The target is a CYTH domain-containing protein from Actinomycetes, or possibly one domain of it. Its site spans several strands and the neighbouring loops and helices, mixing aromatic and aliphatic side chains with charges of both signs.

Target: MRTEYEARILDITPAAVEQAILRSGGHRCGDTALLRRHIYPLTAGEPDGQRWLQLRSKGSGATLTVQDVNHGGIEGVGELEIGVDDYESTCQLLAAIGHEITFYQERRRTMFVLAGAKISIDQWPMIPPFLEIEADNADEVYRTAATLGFTAERVSTGGDVYQQHGIDHTAYPRLAFDETLTL

Our starting point is a helical minibinder of 94 residues: GDDYFDRVAKKLREIIAEAKRRKEEEGDDNADAELIRKVRKIFFNFYVHYGDEDDKKAKEVLKLFYKILKKIKKDPDFDELLEIVKKAFKKIFK

The predicted pose of the binder on its target:
Amino acid sequence: MRTEYEARILDITPAAVEQAILRSGGHRCGDTALLRRHIYPLTAGEPDGQRWLQLRSKGSGATLTVQDVNHGGIEGVGELEIGVDDYESTCQLLAAIGHEITFYQERRRTMFVLAGAKISIDQWPMIPPFLEIEADNADEVYRTAATLGFTAERVSTGGDVYQQHGIDHTAYPRLAFDETLTL
Amino acid sequence: GDDYFDRVAKKLREIIAEAKRRKEEEGDDNADAELIRKVRKIFFNFYVHYGDEDDKKAKEVLKLFYKILKKIKKDPDFDELLEIVKKAFKKIFK
């Protein structure tokens, strides 16, 4: 019984990698997803670090969760979660009833499959796009990387991607793309 | 390396040690409640940046926060809490 192996290849060219995947017989699993989340204090007063709201994009809709550190259990699961139809409308509703955001984050992800390996092209604010490979074993990760044109020294099996680019992302309450920076 | 995780580990140890001094050496009846508040603040900041990550290290840190908060509410053994933090981060970095 083996844990799935994950590795990253930093500083890639998305178009070139996508073409390499397609030419090698892989396929794209849908459109590039914009993954978004907002965090709000649960009450209108100052956040006490005990309870909060989190809105996360999910497909064409979103999930809205109340998190409570005293009742989150060992896995940190939110106390109550519901699905909502539209992310933007929910943001507008929460703002209209007085909830101010504490934290906002965006990420982009495009998923592929190649020979059973799961591949994503990830784009996070402030750093270059990177590749993730997930496979059943390490040999398969390195073979997949080689098929896409990356030698073994390009493969990274750990670490904080922001820190590897010299960025302390925990200093930013908003991690979002600018239109001019993301093109 | 894992500079943010090291800062979290250091801060947790510092606030637990301070709570121990306040309660055991100074008789401060508020030490437990203030420790809870400080742990919650560190946890919230960690959660907003790592809570949605599919990252094994981050998940282990979140589990640690829940364990610490649960134990503080039951008349904490500060030496036990310090050892729990030390062991957890040792495991996370190996």
């Amino acid at each position: 019984m083996r844990t799935e192996y994950e590795a990253r290849i930093l500083d890639i060219t998305p178009a070139a990698v996508e073409q390499a995947i397609l030419r090698s017989g892989g396929h794209r699993c849908g459109d590039t997803a914009l993954l978004r989340r907002h965090i709000y204090p649960l009450t209108a007063g100052e956040p006490d670090g005990q309870r909060w709201l989190q809105l996360r994009s999910k497909g064409s809709g979103a999930t809205l969760t109340v998190q409570d550190v005293n009742h989150g259990g060992i896995e940190g699961v939110g106390e109550l979660e519901i699905g909502v139809d539209d992310y933007e409308s929910t943001c507008q509703l929460l703002a209209a009833i007085g909830h101010e955001i504490t934290f906002y984050q965006e990420r982009r992800r495009t998923m592929f499959v190649l020979a059973g390996a799961k591949i994503s092209i990830d784009q996070w604010p402030m750093i270059p796009p990177f590749l993730e490979i997930e496979a059943d074993n390490a040999d398969e990760v390195y073979r997949t990387a080689a098929t896409l044109g990356f030698t073994a020294e390009r493969v990274s099996t750990g670490g904080d991607v922001y820190q590897q680019h010299g960025i302390d992302h925990t200093a930013y309450p908003r991690l979002a793309f600018d239109e001019t920076l993301t093109l | 390396g894992d500079d943010y995780f090291d800062r979290v580990a250091k801060k947790l140890r510092e606030i637990i040690a301070e709570a121990k001094r306040r309660k055991e050496e100074e008789g401060d009846d508020n030490a437990d409640a203030e420790l809870i508040r400080k742990v919650r603040k560190i946890f919230f900041n960690f959660y907003v940046h790592y809570g949605d990550e599919d990252d094994k290290k981050a998940k282990e840190v979140l589990k640690l926060f829940y364990k610490i908060l649960k134990k503080i509410k039951k008349d904490p053994d500060f030496d036990e809490l310090l050892e729990i933090v030390k062991k957890a981060f040792k495991k996370i970095f190996k």

All structures and changes in binding here are computed predictions, not laboratory measurements. Each mutant makes its swaps in the best binder so far, the baseline.

## Mutant 1

Is the design a worse binder after R40Y/Y50F/E53D?

Result: Yes, it is predicted to bind worse, so the start remains the baseline. There, binder Arg40 and Tyr50 hydrogen-bond to the target's Gln50 and Asp160 respectively, and binder Glu53 forms a salt bridge with target Arg107. The shorter aspartate may struggle to reach that arginine, but the mutant cannot be placed reliably enough to tell.

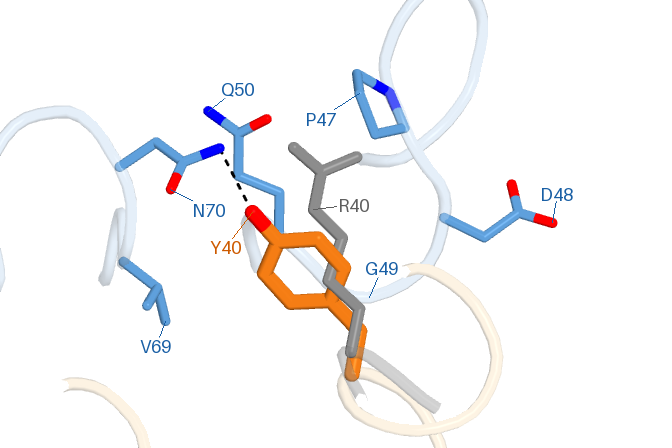
R40Y near target Gly49, Gln50 and Val69, with the old side chain gray, the new one orange and target residues blue. Only one of the repeated predictions is pictured each time, with dashes for its possible hydrogen bonds; some don't hold up in repeat predictions, and the text doesn't count them.

## Mutant 2

Would you expect F44D/K63Y to loosen the binder's hold?

Result: Yes, the modelled hold loosens greatly, and we keep the baseline. Binder Phe44 lies against the target's Ile39, Gly49, Trp52 and Thr102, while binder Lys63 only grazes target Ile74. The new arrangement is uncertain, but putting a charge into a largely nonpolar patch is the likelier problem.

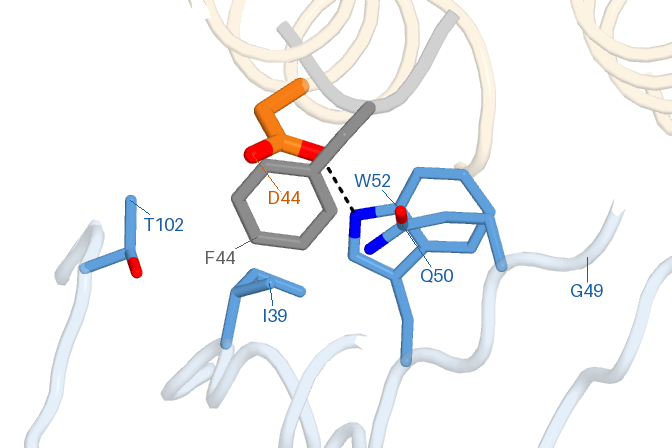
F44D beside target Ile39, Trp52 and Thr102.

## Mutant 3

What does F43H/Y50F/Y66V do to recognition of the target?

Result: Predicted recognition improves, and this becomes the baseline. Binder His43 only brushes the target's Trp52 and Val69, where phenylalanine packed. Binder Phe50 trades a hydrogen bond to target Asp160 for packing, and binder position 66 moves from target Gly72 and Gly73 to Gly76. Elsewhere, binder Glu53 gains a salt bridge to target Arg8 and contact with Trp124, which may offset the losses. No single swap can take the credit.

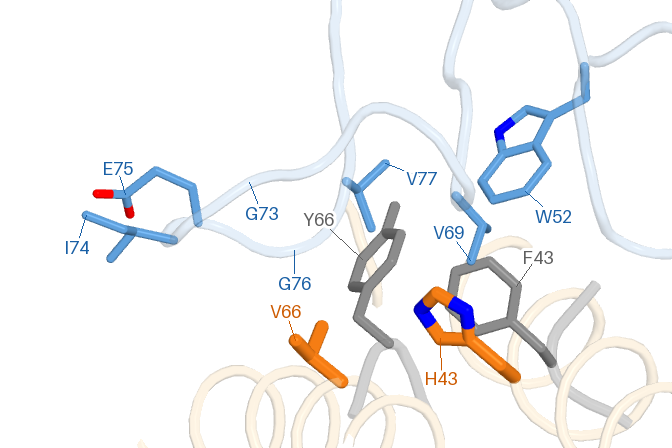
Y66V and F43H with target Trp52, Val69 and Gly76.

## Mutant 4

Is the K41R/Y47R mutant a weaker or stronger partner?

Result: Far weaker, the prediction says, so neither swap stays. Binder Tyr47 rests on the target's Trp52 and hydrogen-bonds to its Gln54 and Gln67. Arginine still meets the tryptophan but loses those bonds, and its charge may sit poorly near target Arg56. Binder position 41 also loses its salt bridge to target Glu46.

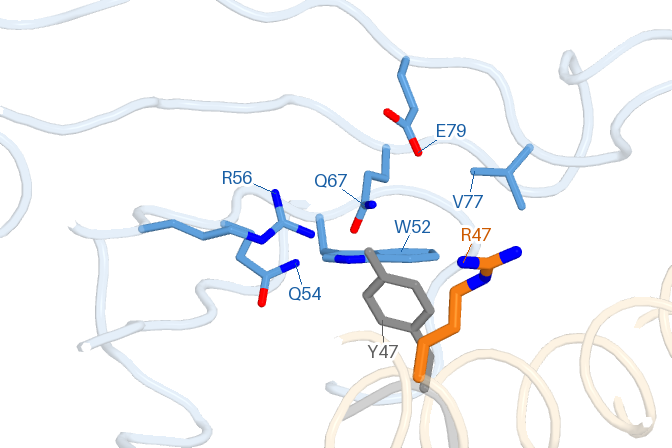
Y47R among target Trp52, Gln54, Arg56 and Gln67.

## Mutant 5

Does R40Y/K70N make a worse binder than the baseline?

Result: No, it is predicted to bind better, and both swaps carry forward. Where arginine met the target's Gly49 and Gln50, binder Tyr40 also covers target Pro47 and Val69 and hydrogen-bonds to target Asn70. The binder's own Asn70 makes no lasting contact. A broad ring with a polar tip plausibly suits this surface, though R40Y also appears in the unsuccessful mutant 1, so its company matters.

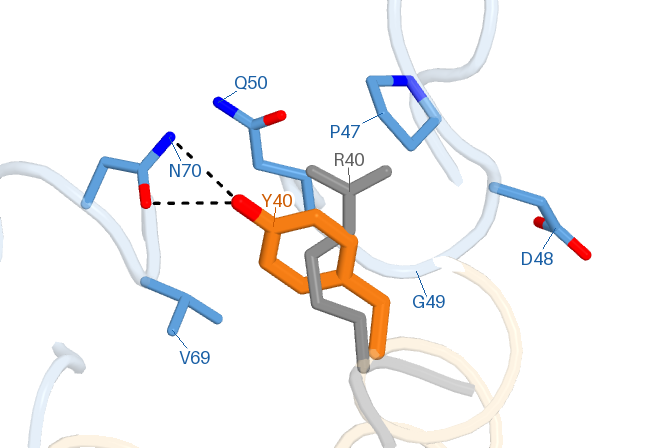
R40Y with target Pro47, Gln50, Val69 and Asn70.

## Mutant 6

Should D2E/K73Y loosen the hold on the target?

Result: Yes, the computed hold is much looser, and the baseline stands. Binder Lys73 hydrogen-bonds to target Asn70, and binder Asp2 skims target Gln163; neither replacement keeps a steady contact. Binder Asp52 also stops packing against target Arg56. Losing the flexible lysine's bond may account for part of the drop.

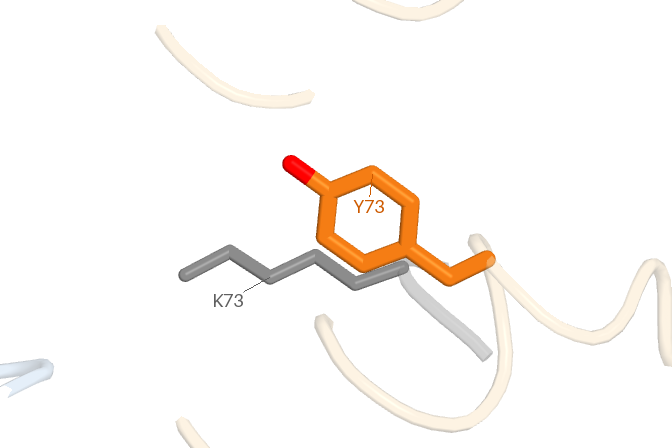
K73Y, with the old binder laid onto the new pose and no target residue near enough to draw.

## Mutant 7

How does F44N/L69I affect recognition?

Result: Predicted recognition suffers badly, and we discard both swaps. In the baseline, binder Leu69 touches target Val69, and binder Phe44 covers the patch around target Ile39 and Trp52. No trustworthy pose emerges for the mutant. Asparagine is neutral, so alongside mutant 2 this suggests that losing the ring matters even without adding a charge.

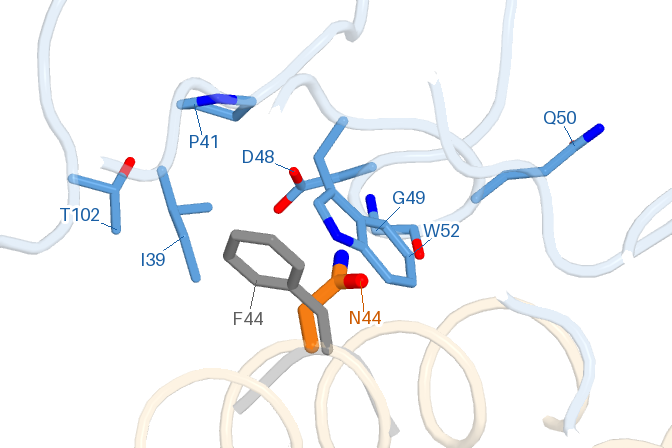
F44N laid onto the earlier design's pose, near target Ile39, Trp52 and Thr102.

## Mutant 8

Does Y4F/R7T/H43E give a weaker or stronger partner?

Result: Much weaker, by prediction, so the baseline stays. Binder Tyr4 and Arg7 both meet target Thr170, the arginine also pairing with target Asp168, while binder His43 lies against target Trp52 and Val69. Threonine cannot form that salt bridge, and glutamate may dislike nonpolar neighbours, but the mutant's placement is too doubtful to confirm either idea.

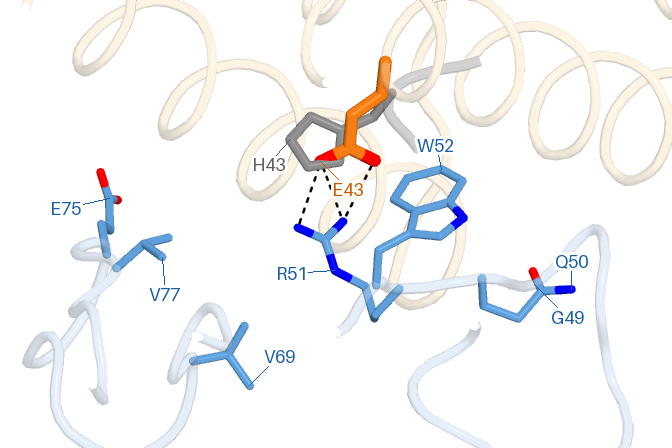
H43E near target Trp52, Val69 and Glu75.

## Mutant 9

Is the binder worse than the baseline after D2Y/Y4M/F44L?

Result: Yes, it is predicted to bind far worse and is set aside. Binder Leu44 keeps the target's Gly49 and Trp52 but misses its Ile39 and Thr102, hinting that this position needs size as well as oiliness. However, binder Met4 also loses a backbone hydrogen bond to target Asp160, which binder Tyr2 merely brushes, so the blame may be shared.

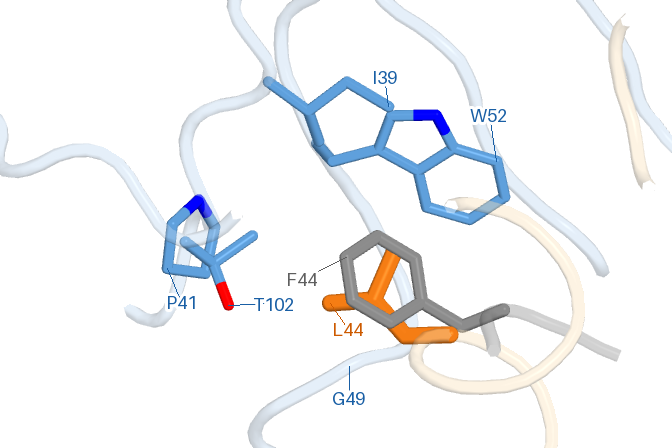
F44L with target Ile39, Gly49, Trp52 and Thr102.

## Mutant 10

Would you expect a looser hold from F5L/H49D?

Result: Yes, far looser in the model, and the baseline remains. Binder His49 nestles against the target's Phe103, His169 and Thr170. Aspartate keeps only target His169, hydrogen-bonding to it, and probably repels nearby target Asp160. Binder Leu5 finds no steady partner, the pose shifts, and binder Arg7 loses its salt bridge to target Asp168.

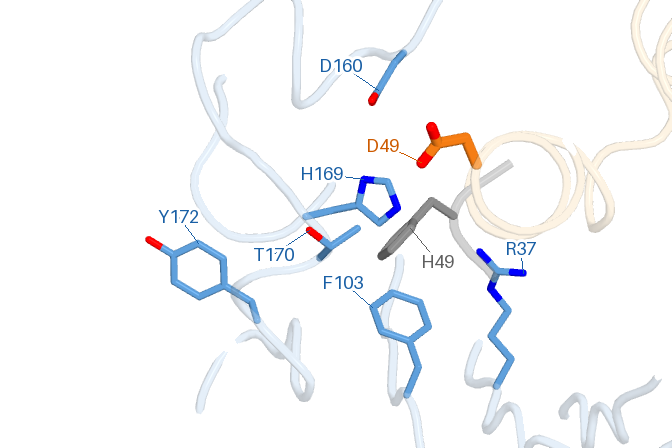
H49D among target Phe103, Asp160, His169 and Thr170.

## Mutant 11

Can you work out the effect of R37H/H43L/K56H on recognition?

Result: Computed recognition suffers greatly, so nothing carries forward. Binder Leu43 loses histidine's contacts with target Trp52 and Val69, suggesting that a flat ring fits better than a branched chain. Binder His37 barely reaches target Pro47, and binder His56 gives up faint contacts with target Thr3 and Glu6.

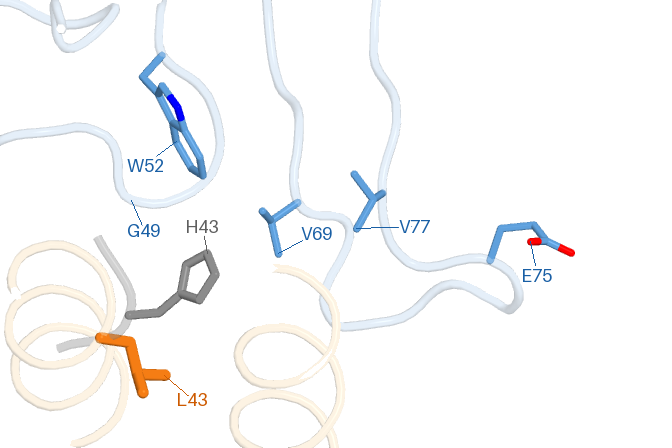
H43L near target Trp52, Val69 and Val77.

## Mutant 12

Is R7K/E53S a weaker or stronger partner for the target?

Result: Weaker, it appears from the prediction, and we keep the baseline. Binder Glu53 bridges to the target's Arg8 and Arg107 and leans on its Trp124; short, neutral serine does none of this. Binder Lys7 stays positive yet loses arginine's salt bridge to target Asp168 and hydrogen bond to Thr170. Either loss could explain the decline.

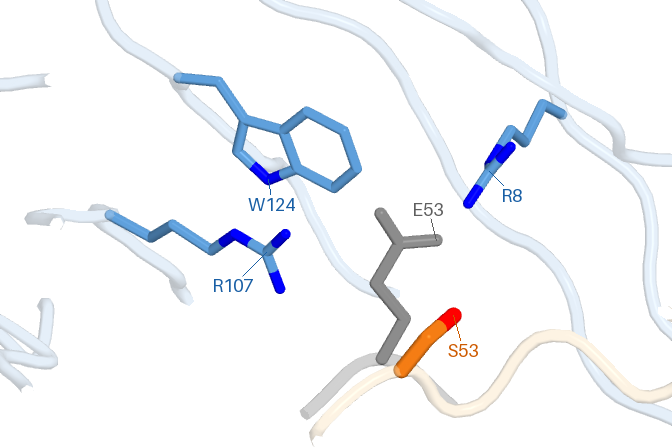
E53S with target Arg8, Arg107 and Trp124.

## Mutant 13

Does F65I/I84F leave us with a worse binder?

Result: No, it is predicted to bind better and becomes the baseline. Neither position holds a contact with the target before or after. Binder Lys41 gains packing against target Asp48, while binder His43 leaves target Val69. These contacts do not really explain the gain; altered packing within the binder is one possibility.

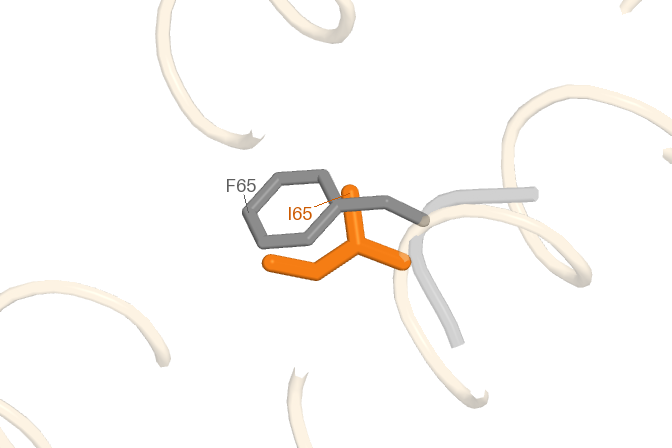
F65I, with no target residue close enough to draw.

## Mutant 14

Would Y47F/D52G/D54Y loosen the binder's grip?

Result: Yes, the predicted grip loosens sharply, and the swaps are dropped. The mutant has no dependable pose, so we reason from the baseline. Phenylalanine lacks the hydroxyl of binder Tyr47, which hydrogen-bonds to target Gln54, Arg56 and Gln67. Glycine cannot replace binder Asp52's salt bridges to target Arg37 and Arg56. Any relief from removing binder Asp54's charge near target Glu6 and Glu134 seems outweighed.

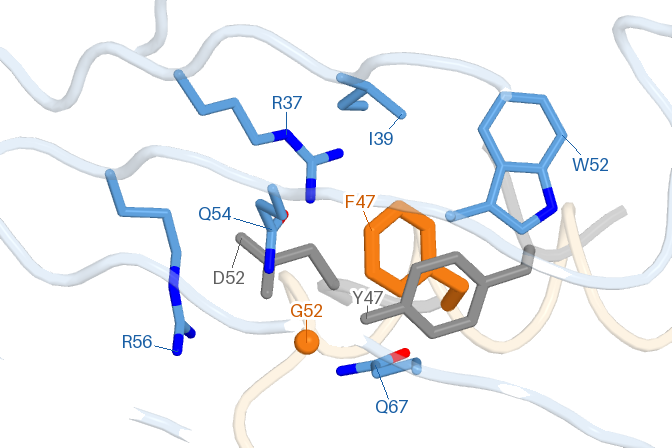
Y47F and D52G with target Arg37, Gln54, Arg56 and Gln67.

## Mutant 15

What happens to recognition with G1S/D2N/D6S?

Result: Predicted recognition looks essentially the same, and the baseline is retained. Binder Ser1 loses glycine's backbone hydrogen bond to target Gln163, binder position 2 still grazes that glutamine, and binder position 6 stays out of contact. These positions seem to tolerate small polar residues.

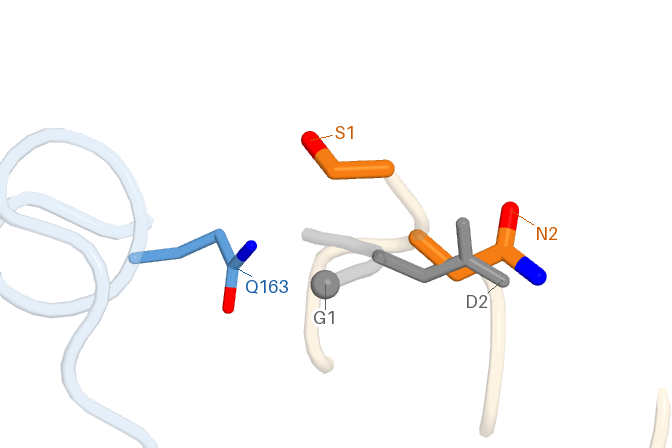
G1S and D2N beside target Gln163.

## Mutant 16

Which is F5L/V48S, a weaker partner or a stronger one?

Result: Far weaker, as modelled, so the baseline holds. Binder Val48 packs against the target's Ile39 and Phe103, with a backbone hydrogen bond to its Arg37, and binder Phe5 now rests on target Gly159 and Asp160. The mutant cannot be positioned with confidence. Polar serine probably suits valine's nonpolar neighbours poorly, though F5L has now appeared in two large declines.

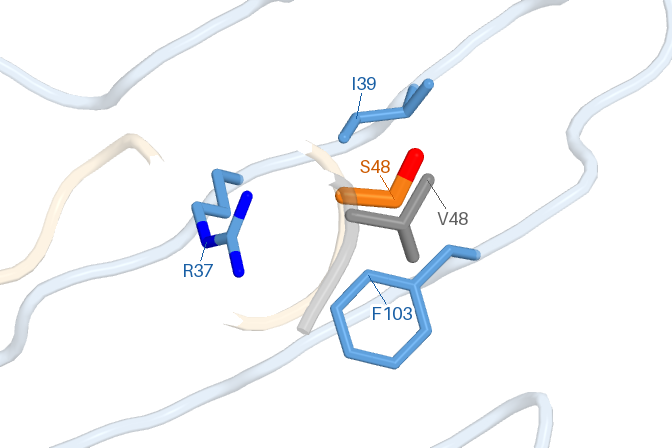
V48S laid onto the earlier design's pose, with target Arg37, Ile39 and Phe103.

## Mutant 17

Is the binder worse after D3P/K23A?

Result: Yes, it is expected to bind worse, and neither swap is kept. Binder position 3 moves from target Asp160 to Gln163, while binder position 23 remains off the interface. The binder's Gly1 and Tyr4 lose backbone hydrogen bonds to the target, and its Phe5 leaves target Gly159. Rigid proline may be reshaping the start of the chain.

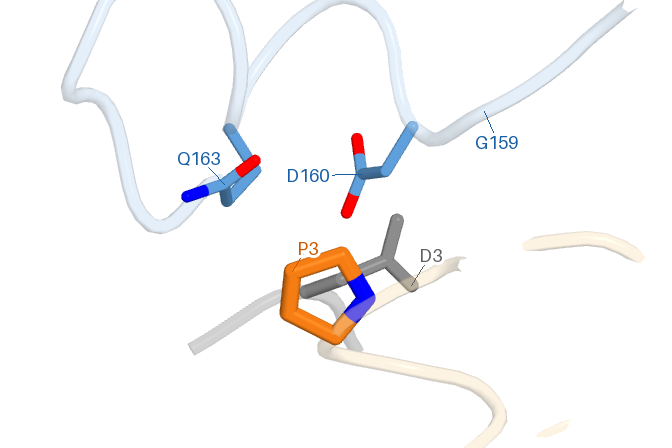
D3P near target Gly159, Asp160 and Gln163.

## What the target wants

The best design is mutant 13, which carries R40Y/F43H/Y50F/F65I/Y66V/K70N/I84F. It is predicted to bind far better than the start, with a confidently modelled interface.

Final sequence: GDDYFDRVAKKLREIIAEAKRRKEEEGDDNADAELIRKVYKIHFNFYVHFGDEDDKKAKEVLKLIVKILNKIKKDPDFDELLEFVKKAFKKIFK

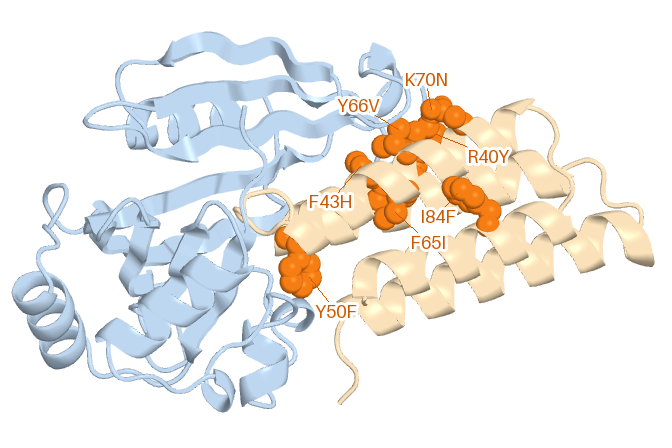
The final complex, with the target pale blue, the binder pale orange and side chains that differ from the start as orange spheres.

Because the swaps come in groups, each position's preference is an inference. The predictions favor an interface built on the binder's second helix: a large aromatic Phe44 and a nonpolar Val48 around target Ile39, and binder Tyr47 offering its ring to target Trp52 and its hydroxyl to polar neighbours. Rings at binder Tyr40, His43, His49 and Phe50 extend this surface.

Around it, they favor complementary charges, with the binder's acidic Asp52 and Glu53 facing target arginines and its Arg7 facing target Asp168. They also favor keeping the binder's aromatic Tyr4 and Phe5 and its hydrogen-bonding Lys73. In the binder, they argue against smaller or polar residues at 44, serine at 48, arginine or phenylalanine at 47, acids at 43 or 49, leucine at 43, and proline at 3.